Shaping an antibody against a C2 domain of extended synaptotagmin-3

An arginine projects from a strand of the C2 domain of Xenopus tropicalis extended synaptotagmin-3, offering a charged tip and a long aliphatic stem. Both chains of an antibody Fv met at this residue. All structures and binding outcomes described here were computed, not measured.

Target sequence: MTGEVEVSVRYASLRRCLVVLINSCRNLIQCSSNGADPYVRIYLLPDRKWSGRKKTSVKRKTLNPQYNERFEFLVSQEEAKKRMLDVAVKNNRGFGSHERKELGKVLVDLSCDDLVKGFTKWF

Starting antibody: VH: EVQLVQSGAEVKKPGASVKVSCKASGYTFPNDQDHWVRQAPGQGLEWIGGINPNSGKTVYRRKFQGRVTMTADTSTSTVYMELSSLRSEDTAVYYCARVSYFFGKTVWGQGTLVTVSS VL: DVQVTQSPSSLSASVGDRVTITCRSSQSLINRYNEDFLSWYLHKPGKAPQLLIYEVEVRASGVPDRFSGSGSGTDFTLTISSLQPEDFATYYCMQASKSTLTFGQGTKVEIK

This is the structural model for those sequences.
């Protein structure tokens, strides 16, 4: 029902951080006749505090936004492998709330054997 | 999992030009760069120049300035290197390579032998 | 103008030997994201360079545990803990942290 988001993830061993790239979305569901103004919001669970929230810029009037925006989380590789990314695509239309229209959501599992190698997937 | 496939071997006479292609499969990131490197017989690896295939921005090693042109065709995911005014010392295997800055590693094409003989 | 210098230029070794090759850069190879894109390659005539180590210390897929990399900034080391018959080749370090690629001059590892 929802569209797709392409996410790249790796662990930067020299810098000891988890690196997340939000590449793009495609085929997002139109919420109104005027399309959508999507952005992507990310938490590294279980942290859902405002201070740990990451978000992309807003792309106006598109169901296929291109971002190429990079985010970093200061965690150990062992800790990252125990966590998940909460990735949500939101529509920046509506007054006063970024949570008013969620276009899609995915939980990205980080428990892969080789997070330093990393991966890219459509979700 | 980017793979790079280069065009076939070429035989050229001195003074001619050669254009080698490098086609990528897989995802292209906006800031990744494609590079050309050669190895002449008995020599080490020599960087020629690079291109960002998305922006078209190029940087050439000074030794090759004026003789090399790199272009990109995003519709076919292909970059090209053209080397002009060929000499016998340009005989080498020419490699394309893509630097993935997000993943911190480089992927290489299979190489293209260019032979310049009089 | 980044210069990268390898040492030694060549060495002779026996199967089972520990081999160490050093690479020194004229400039720090740390980029604006605080990353260091120093790589090590194995190269045999007629073959494309084979990636061994990337980002200073990360072993590429399928590369045996006997290969390891270390260092930071300007000084880097490739170590082969126990040399095998297939390891006799020329080794290059390469920087990709700046907008250019720079190779060391190579280190030829020969059978003793």
């Amino acid at each position: 029902m929802t569209g797709e988001v392409e996410v790249s993830v790796r662990y930067a061993s020299l810098r000891r951080c988890l690196v997340v790239l939000i590449n793009s979305c495609r085929n997002l569901i139109q919420c109104s006749s005027n399309g959508a103004d999507p952005y992507v919001r990310i938490y590294l669970l279980p942290d859902r505090k405002w201070s740990g929230r990451k978000k992309t810029s807003v792309k106006r009037k598109t169901l296929n936004p291109q971002y190429n925006e990079r985010f970093e989380f200061l965690v150990s590789q062992e800790e990252a492998k125990k966590r998940m990314l909460d990735v949500a695509v939101k529509n920046n239309r509506g007054f006063g709330s970024h949570e008013r229209k969620e276009l899609g959501k995915v939980l990205v599992d980080l428990s892969c054997d080789d997070l330093v190698k990393g991966f890219t997937k459509w979700f | 999992e980017v793979q790079l496939v280069q065009s076939g071997a070429e035989v050229k006479k001195p003074g001619a030009s050669v254009k080698v292609s490098c086609k990528a499969s897989g995802y292209t990131f906006p800031n990744d760069q494609d590079h050309w490197v050669r190895q002449a017989p008995g020599q080490g690896l020599e960087w020629i120049g690079g291109i960002n295939p998305n922006s078209g921005k190029t940087v050439y090693r000074r030794k090759f300035q004026g003789r090399v042109t790199m272009t990109a065709d995003t519709s076919t995911s292909t970059v090209y290197m053209e080397l002009s005014s060929l000499r016998s010392e340009d005989t080498a295997v020419y490699y394309c390579a893509r630097v993935s800055y997000f993943f911190g590693k480089t992927v290489w094409g299979q190489g293209t032998l260019v032979t310049v003989s009089s | 103008d980044v210069q990268v210098t390898q040492s030694p230029s060549s060495l002779s070794a026996s199967v089972g030997d520990r081999v160490t090759i050093t690479c020194r850069s004229s400039q720090s190879l740390i980029n604006r994201y605080n990353e260091d894109f120093l790589s090590w390659y194995l190269h045999k005539p007629g073959k494309a360079p084979q990636l061994l180590i990337y980002e200073v210390e990360v072993r590429a897929s399928g590369v045996p545990d006997r290969f390891s990399g270390s260092g930071s900034g300007t000084d880097f080391t490739l170590t082969i803990s126990s040399l095998q018959p297939e390891d006799f080749a020329t080794y290059y370090c390469m920087q990709a942290s700046k907008s250019t690629l720079t190779f060391g001059q190579g280190t030829k590892v020969e059978i003793k």

Heavy and light chain residues carry the prefixes H: and L:, target residues carry none, and numbering is sequential along each chain. Initially, H:Phe102 and H:Phe103 lay against that arginine, Arg10, while L:Glu35 and L:Glu55 formed salt bridges with it. Each variant was compared with its parent, the best design so far.

The first variant had threonine in place of H:Pro30, which rested on Asn68. Predicted binding was greatly reduced, and no reliable pose emerged. A beta-branched side chain may suit this part of CDR-H1 poorly.

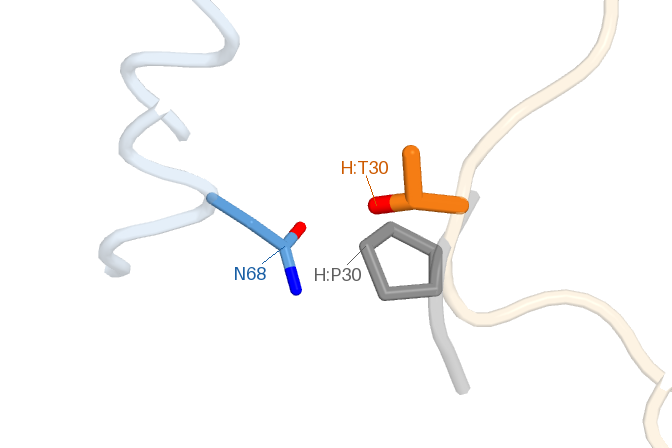
Threonine (orange) in place of H:Pro30 (gray), overlaid on the parent's pose beside target Asn68 (blue). Only one of the repeated predictions is pictured each time, with dashes for its possible hydrogen bonds; some don't hold up in repeat predictions, and the text doesn't count them.

Serine in place of H:Phe103, which touched Arg10, Gly118 and Phe119, came with lysine in place of L:Glu55, a partner of Arg10. The pair was predicted to destabilize the complex severely, leaving its geometry uncertain. Lost packing, charge repulsion or both could be responsible.

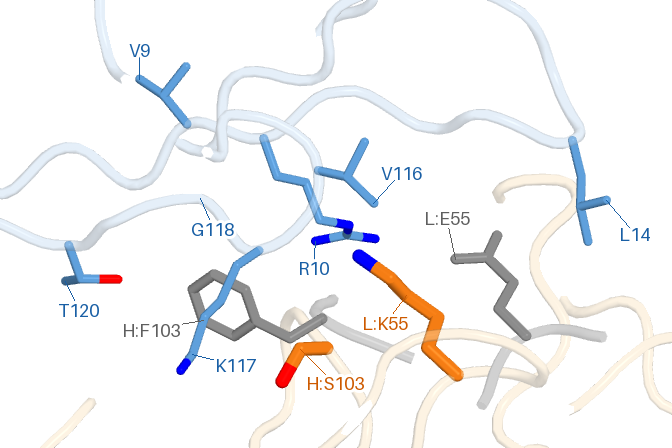
Serine at H:103 and lysine at L:55, with Arg10, Leu14 and Gly118.

Proline was tried in place of H:Gly104, which had no consistent target contact. Predicted binding improved, and this variant became the parent. Proline lay against Arg10, and H:Tyr27 reached Thr120. The ring probably added nonpolar contact while stiffening CDR-H3.

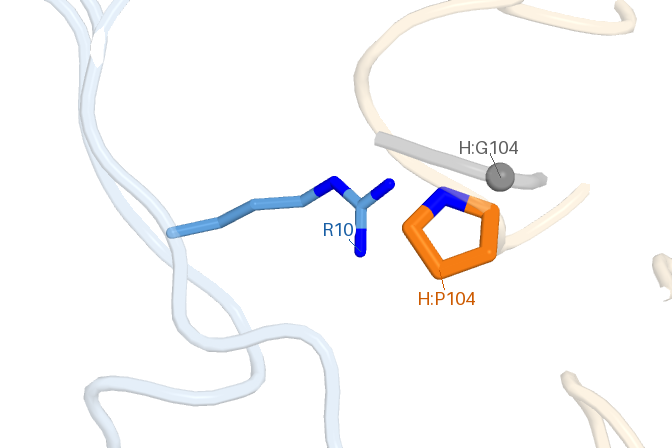
Proline in place of H:Gly104, beside Arg10.

Tyrosine in place of H:Phe29, which contacted Ser8 and Leu21, accompanied methionine in place of L:Val58, which contacted Val116. Together they were predicted to be very harmful. No dependable pose showed why, though either larger side chain might have crowded its site.

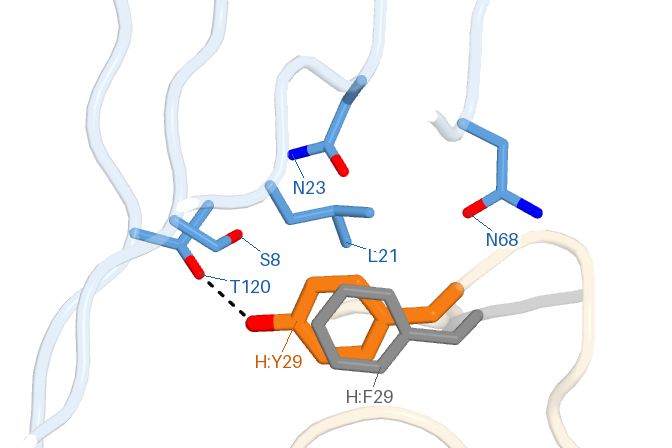
Tyrosine in place of H:Phe29, near Ser8, Leu21 and Asn23.

Another variant put proline in place of H:Phe103, the ring against Arg10, Gly118 and Phe119, and methionine in place of L:Asp36, which grazed Leu14. Predicted binding fell sharply, and the antibody could not be placed reliably. Losing the aromatic ring was a plausible cause, but the mutations were not separated.

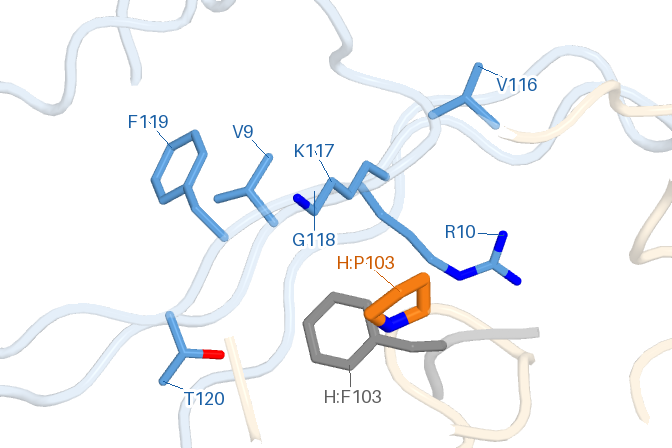
Proline in place of H:Phe103, near Arg10, Gly118 and Phe119.

Leucine went in place of L:Tyr33, which leaned on Arg70 and made a backbone hydrogen bond to Arg15. This was predicted to destabilize the complex greatly, and no trustworthy pose remained. A flat aromatic ring may lie against arginine better than branched leucine does.

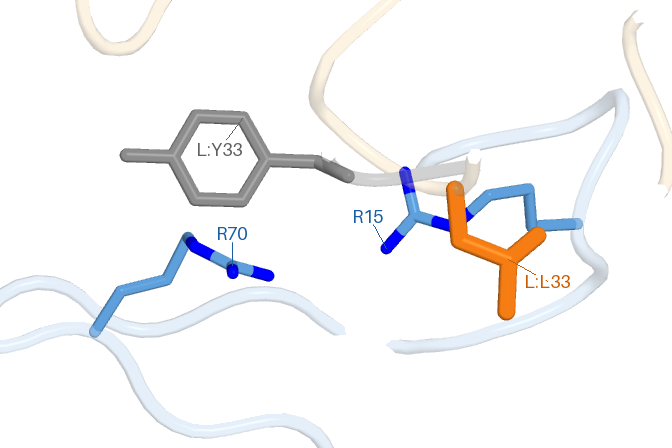
Leucine in place of L:Tyr33, with Arg15 and Arg70.

Leucine in place of H:Phe29 altered the contact with Ser8 and Leu21. It was predicted to be helpful and was kept. Leucine only brushed those residues and Asn23, but H:Tyr101 gained a hydrogen bond to Asn68 and H:Phe103 reached Ser8, while H:Tyr27 left Glu6. The smaller side chain perhaps let CDR-H3 settle closer.

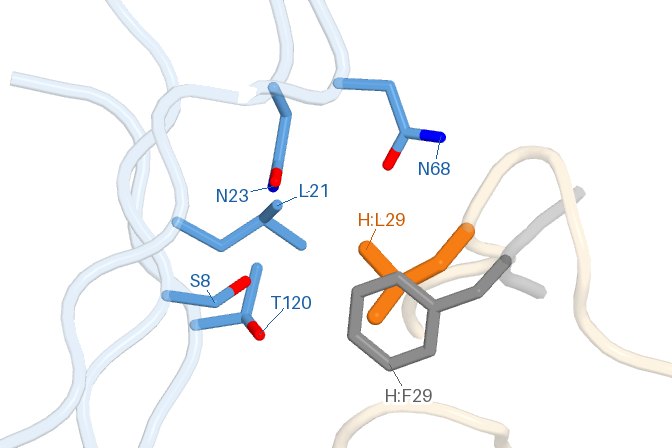
Leucine in place of H:Phe29, near Ser8, Leu21 and Asn23.

Arginine in place of H:Lys105, which lacked a steady partner, was combined with glycine in place of L:Asn34, which skimmed Arg15. The pair was predicted to stabilize the complex, and both were carried forward. Glycine still skimmed Arg15, L:Glu57 gained a hydrogen bond to Ser13, and the new arginine sat near the like-charged Lys117. These mixed contacts did not clearly explain the gain.

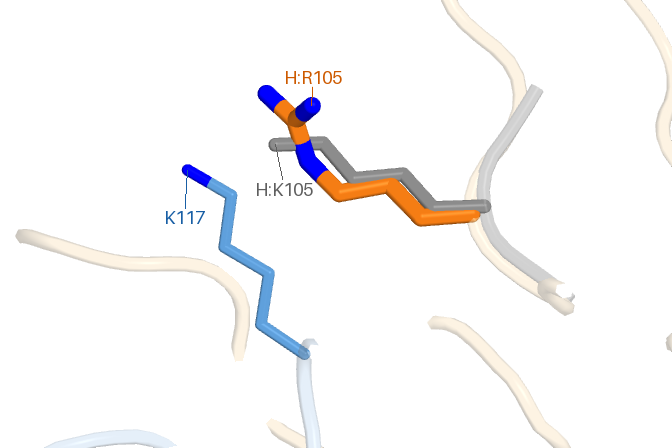
Arginine in place of H:Lys105, beside Lys117.

Asparagine was put in place of H:Phe103, which now touched Ser8 as well as Arg10, Gly118 and Phe119. Predicted binding was much reduced, with no credible pose. A small polar amide presumably could not replace the ring's broad packing surface.

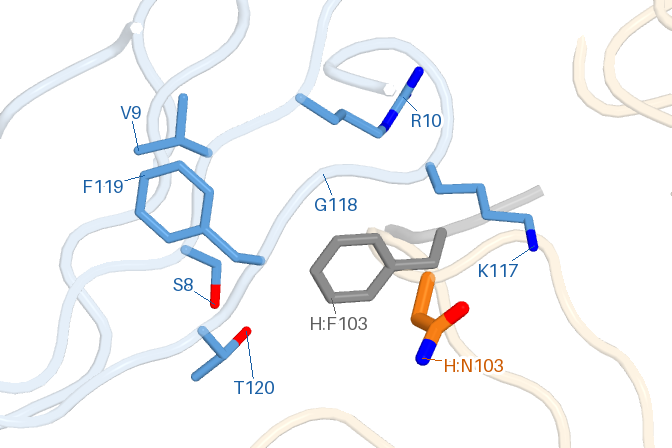
Asparagine in place of H:Phe103, near Ser8, Arg10 and Phe119.

Asparagine in place of H:Pro30, by then only brushing Asn68, came with tyrosine in place of L:Glu55, which paired with Arg10 and touched Leu14. Predicted binding was essentially unchanged, so the parent stayed. Asparagine met Asn68 and made a backbone hydrogen bond to Asn23, while tyrosine lay on Ala12 and Leu14. H:Phe103 and H:Arg105 gained hydrogen bonds to Arg10 and Lys117, respectively. These gains may have offset losing the salt bridge and the H:Tyr101 contacts with Leu21 and Asn68.

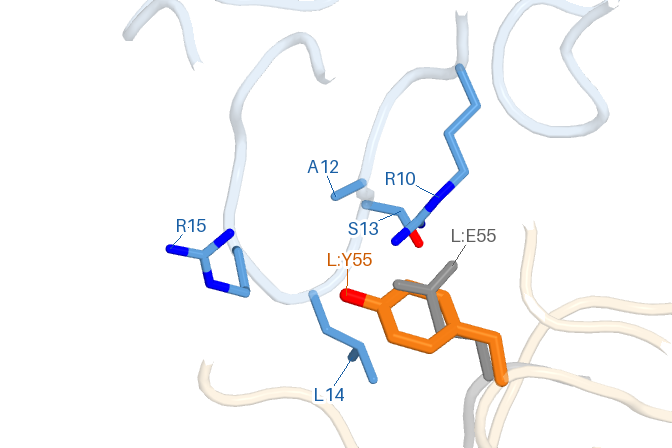
Tyrosine in place of L:Glu55, with Arg10, Ala12 and Leu14.

Tyrosine in place of H:Phe103, on Ser8, Arg10, Gly118 and Phe119, was paired with tryptophan in place of L:Phe37, which grazed Arg10. The combination was predicted to be harmful. Tyrosine lost Ser8 but hydrogen bonded to Thr120 and the Phe119 backbone, and tryptophan still only grazed Arg10. The new bonds may not have repaid desolvating the hydroxyl, or tryptophan may have been too bulky.

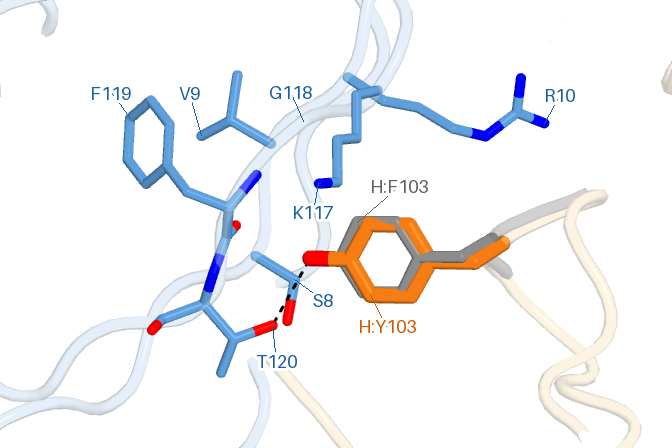
Tyrosine in place of H:Phe103, near Arg10, Phe119 and Thr120.

Aspartate went in place of L:Gly34, which lightly touched Arg15. Predicted binding dropped steeply. Aspartate only brushed Arg15, forming no salt bridge, and L:Glu57 lost its bond to Ser13, although L:Tyr54 reached Val116. The loop may prefer glycine's backbone freedom, or tolerate a second acid beside L:Glu35 poorly.

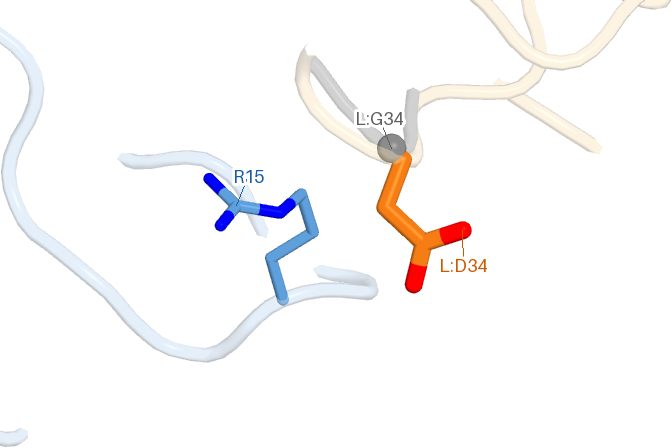
Aspartate in place of L:Gly34, beside Arg15.

Glutamate was tried in place of H:Phe103, the ring contacting Ser8, Arg10, Gly118 and Phe119. It was predicted to be severely harmful, and the binding mode was unresolved. Despite the nearby arginine, this position apparently needed nonpolar surface more than an opposite charge.

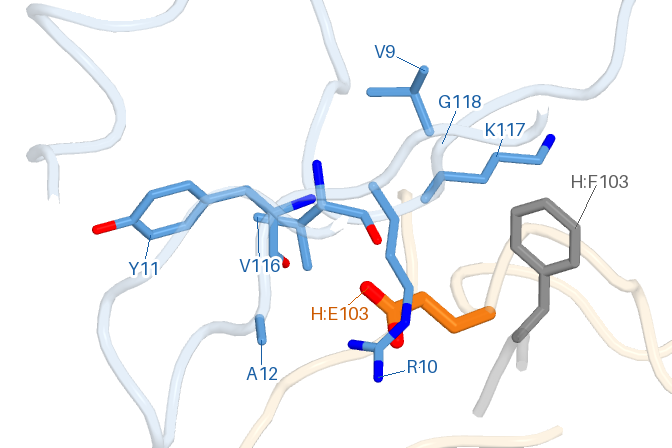
Glutamate in place of H:Phe103, overlaid on the parent's pose near Arg10 and Gly118.

Isoleucine in place of L:Glu57, which hydrogen bonded to Ser13 and touched Leu14, accompanied aspartate in place of L:Ala60, which had no steady contact. Predicted binding improved, and both mutations entered the parent. Isoleucine rested on Ser13 and Leu14, while aspartate found no partner. Hydrophobic packing on Leu14 was a plausible reason, although neither mutation was tested alone.

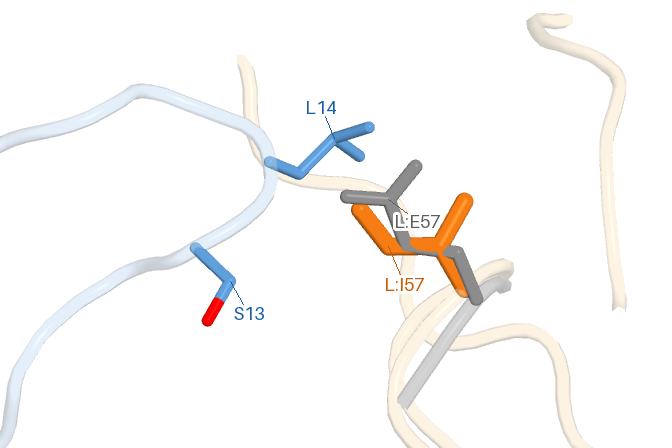
Isoleucine in place of L:Glu57, with Ser13 and Leu14.

Glutamate in place of H:Gln33, which made no lasting contact, came with glycine in place of H:Pro104, which lay on Arg10. This variant was predicted to destabilize the complex. Glutamate engaged nothing on the target, and glycine merely grazed Arg10. H:Leu29 settled on Leu21, but H:Tyr101 lost Asn68 and H:Phe103 lost Ser8, suggesting a looser CDR-H3.

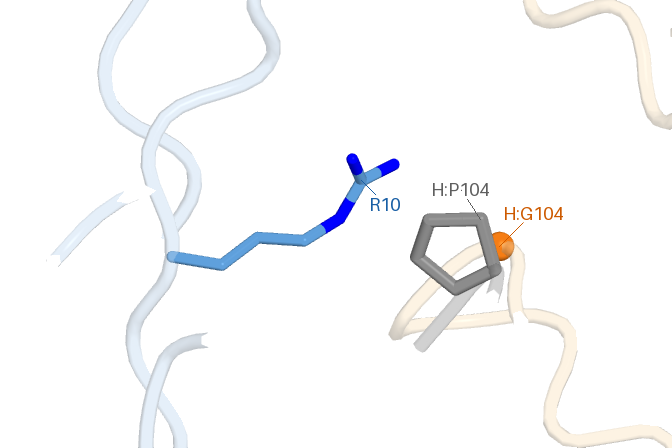
Glycine in place of H:Pro104, beside Arg10.

Tyrosine in place of L:Gly34, at the edge of Arg15, was combined with alanine in place of L:Glu55, the partner of Arg10 and Leu14. Predicted binding was reduced. Neither new residue held a target contact, L:Tyr33 lost its bond to Arg15, and H:Arg105 left Lys117. Unlike tyrosine at L:55, alanine offered no packing in exchange for the salt bridge, though losing the glycine may also have mattered.

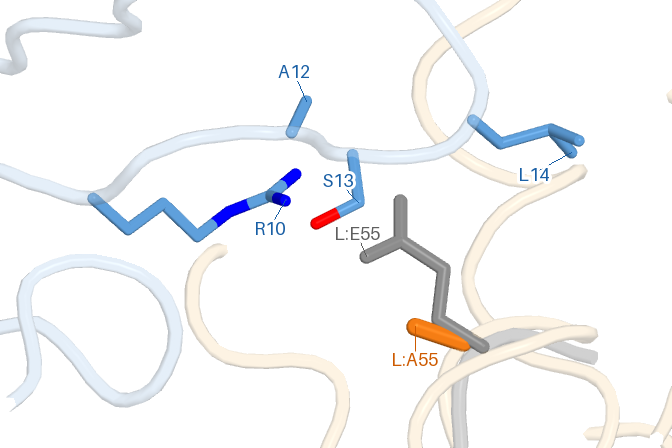
Alanine in place of L:Glu55, with Arg10 and Leu14.

Tyrosine in place of the noncontacting H:Gln33 was paired with glycine in place of H:Pro104, the neighbor of Arg10. The pair was predicted to be harmful. Neither residue steadily touched the target, and again H:Tyr101 lost Asn68 and H:Phe103 lost Ser8. The same losses with different residues at H:33 pointed to the missing proline as the likely cause.

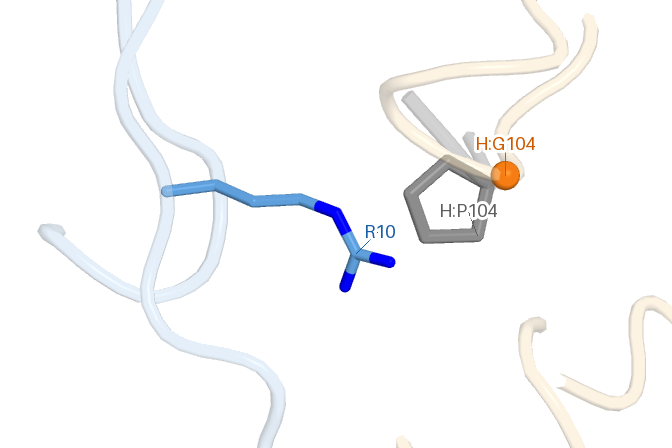
Glycine in place of H:Pro104, shown with Arg10.

The best design carried H:Leu29, H:Pro104, H:Arg105, L:Gly34, L:Ile57 and L:Asp60, and its predicted binding was greatly improved over the start.

Final antibody: VH: EVQLVQSGAEVKKPGASVKVSCKASGYTLPNDQDHWVRQAPGQGLEWIGGINPNSGKTVYRRKFQGRVTMTADTSTSTVYMELSSLRSEDTAVYYCARVSYFFPRTVWGQGTLVTVSS VL: DVQVTQSPSSLSASVGDRVTITCRSSQSLINRYGEDFLSWYLHKPGKAPQLLIYEVIVRDSGVPDRFSGSGSGTDFTLTISSLQPEDFATYYCMQASKSTLTFGQGTKVEIK

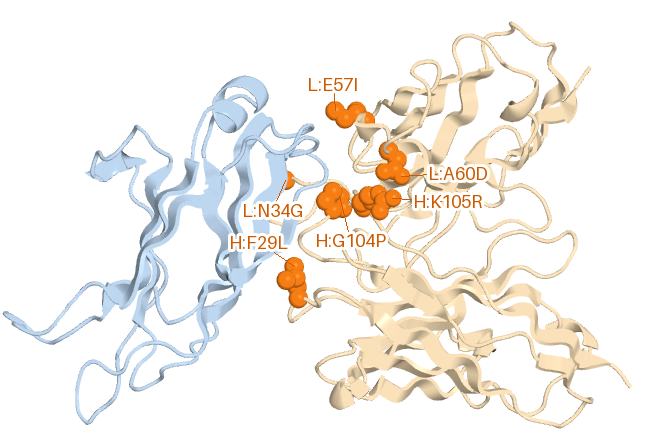
The final complex, with the target pale blue, the antibody pale orange and side chains that differ from the start as orange spheres.

The predictions favor a binder that surrounds Arg10. In CDR-H3 that means H:Phe102 across the strands bearing Arg10 and Leu21, H:Phe103 against Arg10 and Phe119, and H:Pro104 beside them, with H:Tyr101 reaching Asn68. The light chain supplies acids at L:35 and L:55 for Arg10, an aromatic ring at L:33 for Arg70, and nonpolar side chains at L:56 to L:58 for Leu14 and Val116. Leucine is preferred at H:29, and glycine appears to suit L:34.

The predictions argue against small or charged residues at H:103, threonine at H:30, leucine at L:33, aspartate at L:34 and glycine at H:104. Giving up the L:55 salt bridge appeared harmless only when other contacts replaced it, and adding an acid near a target arginine did not by itself improve predicted binding.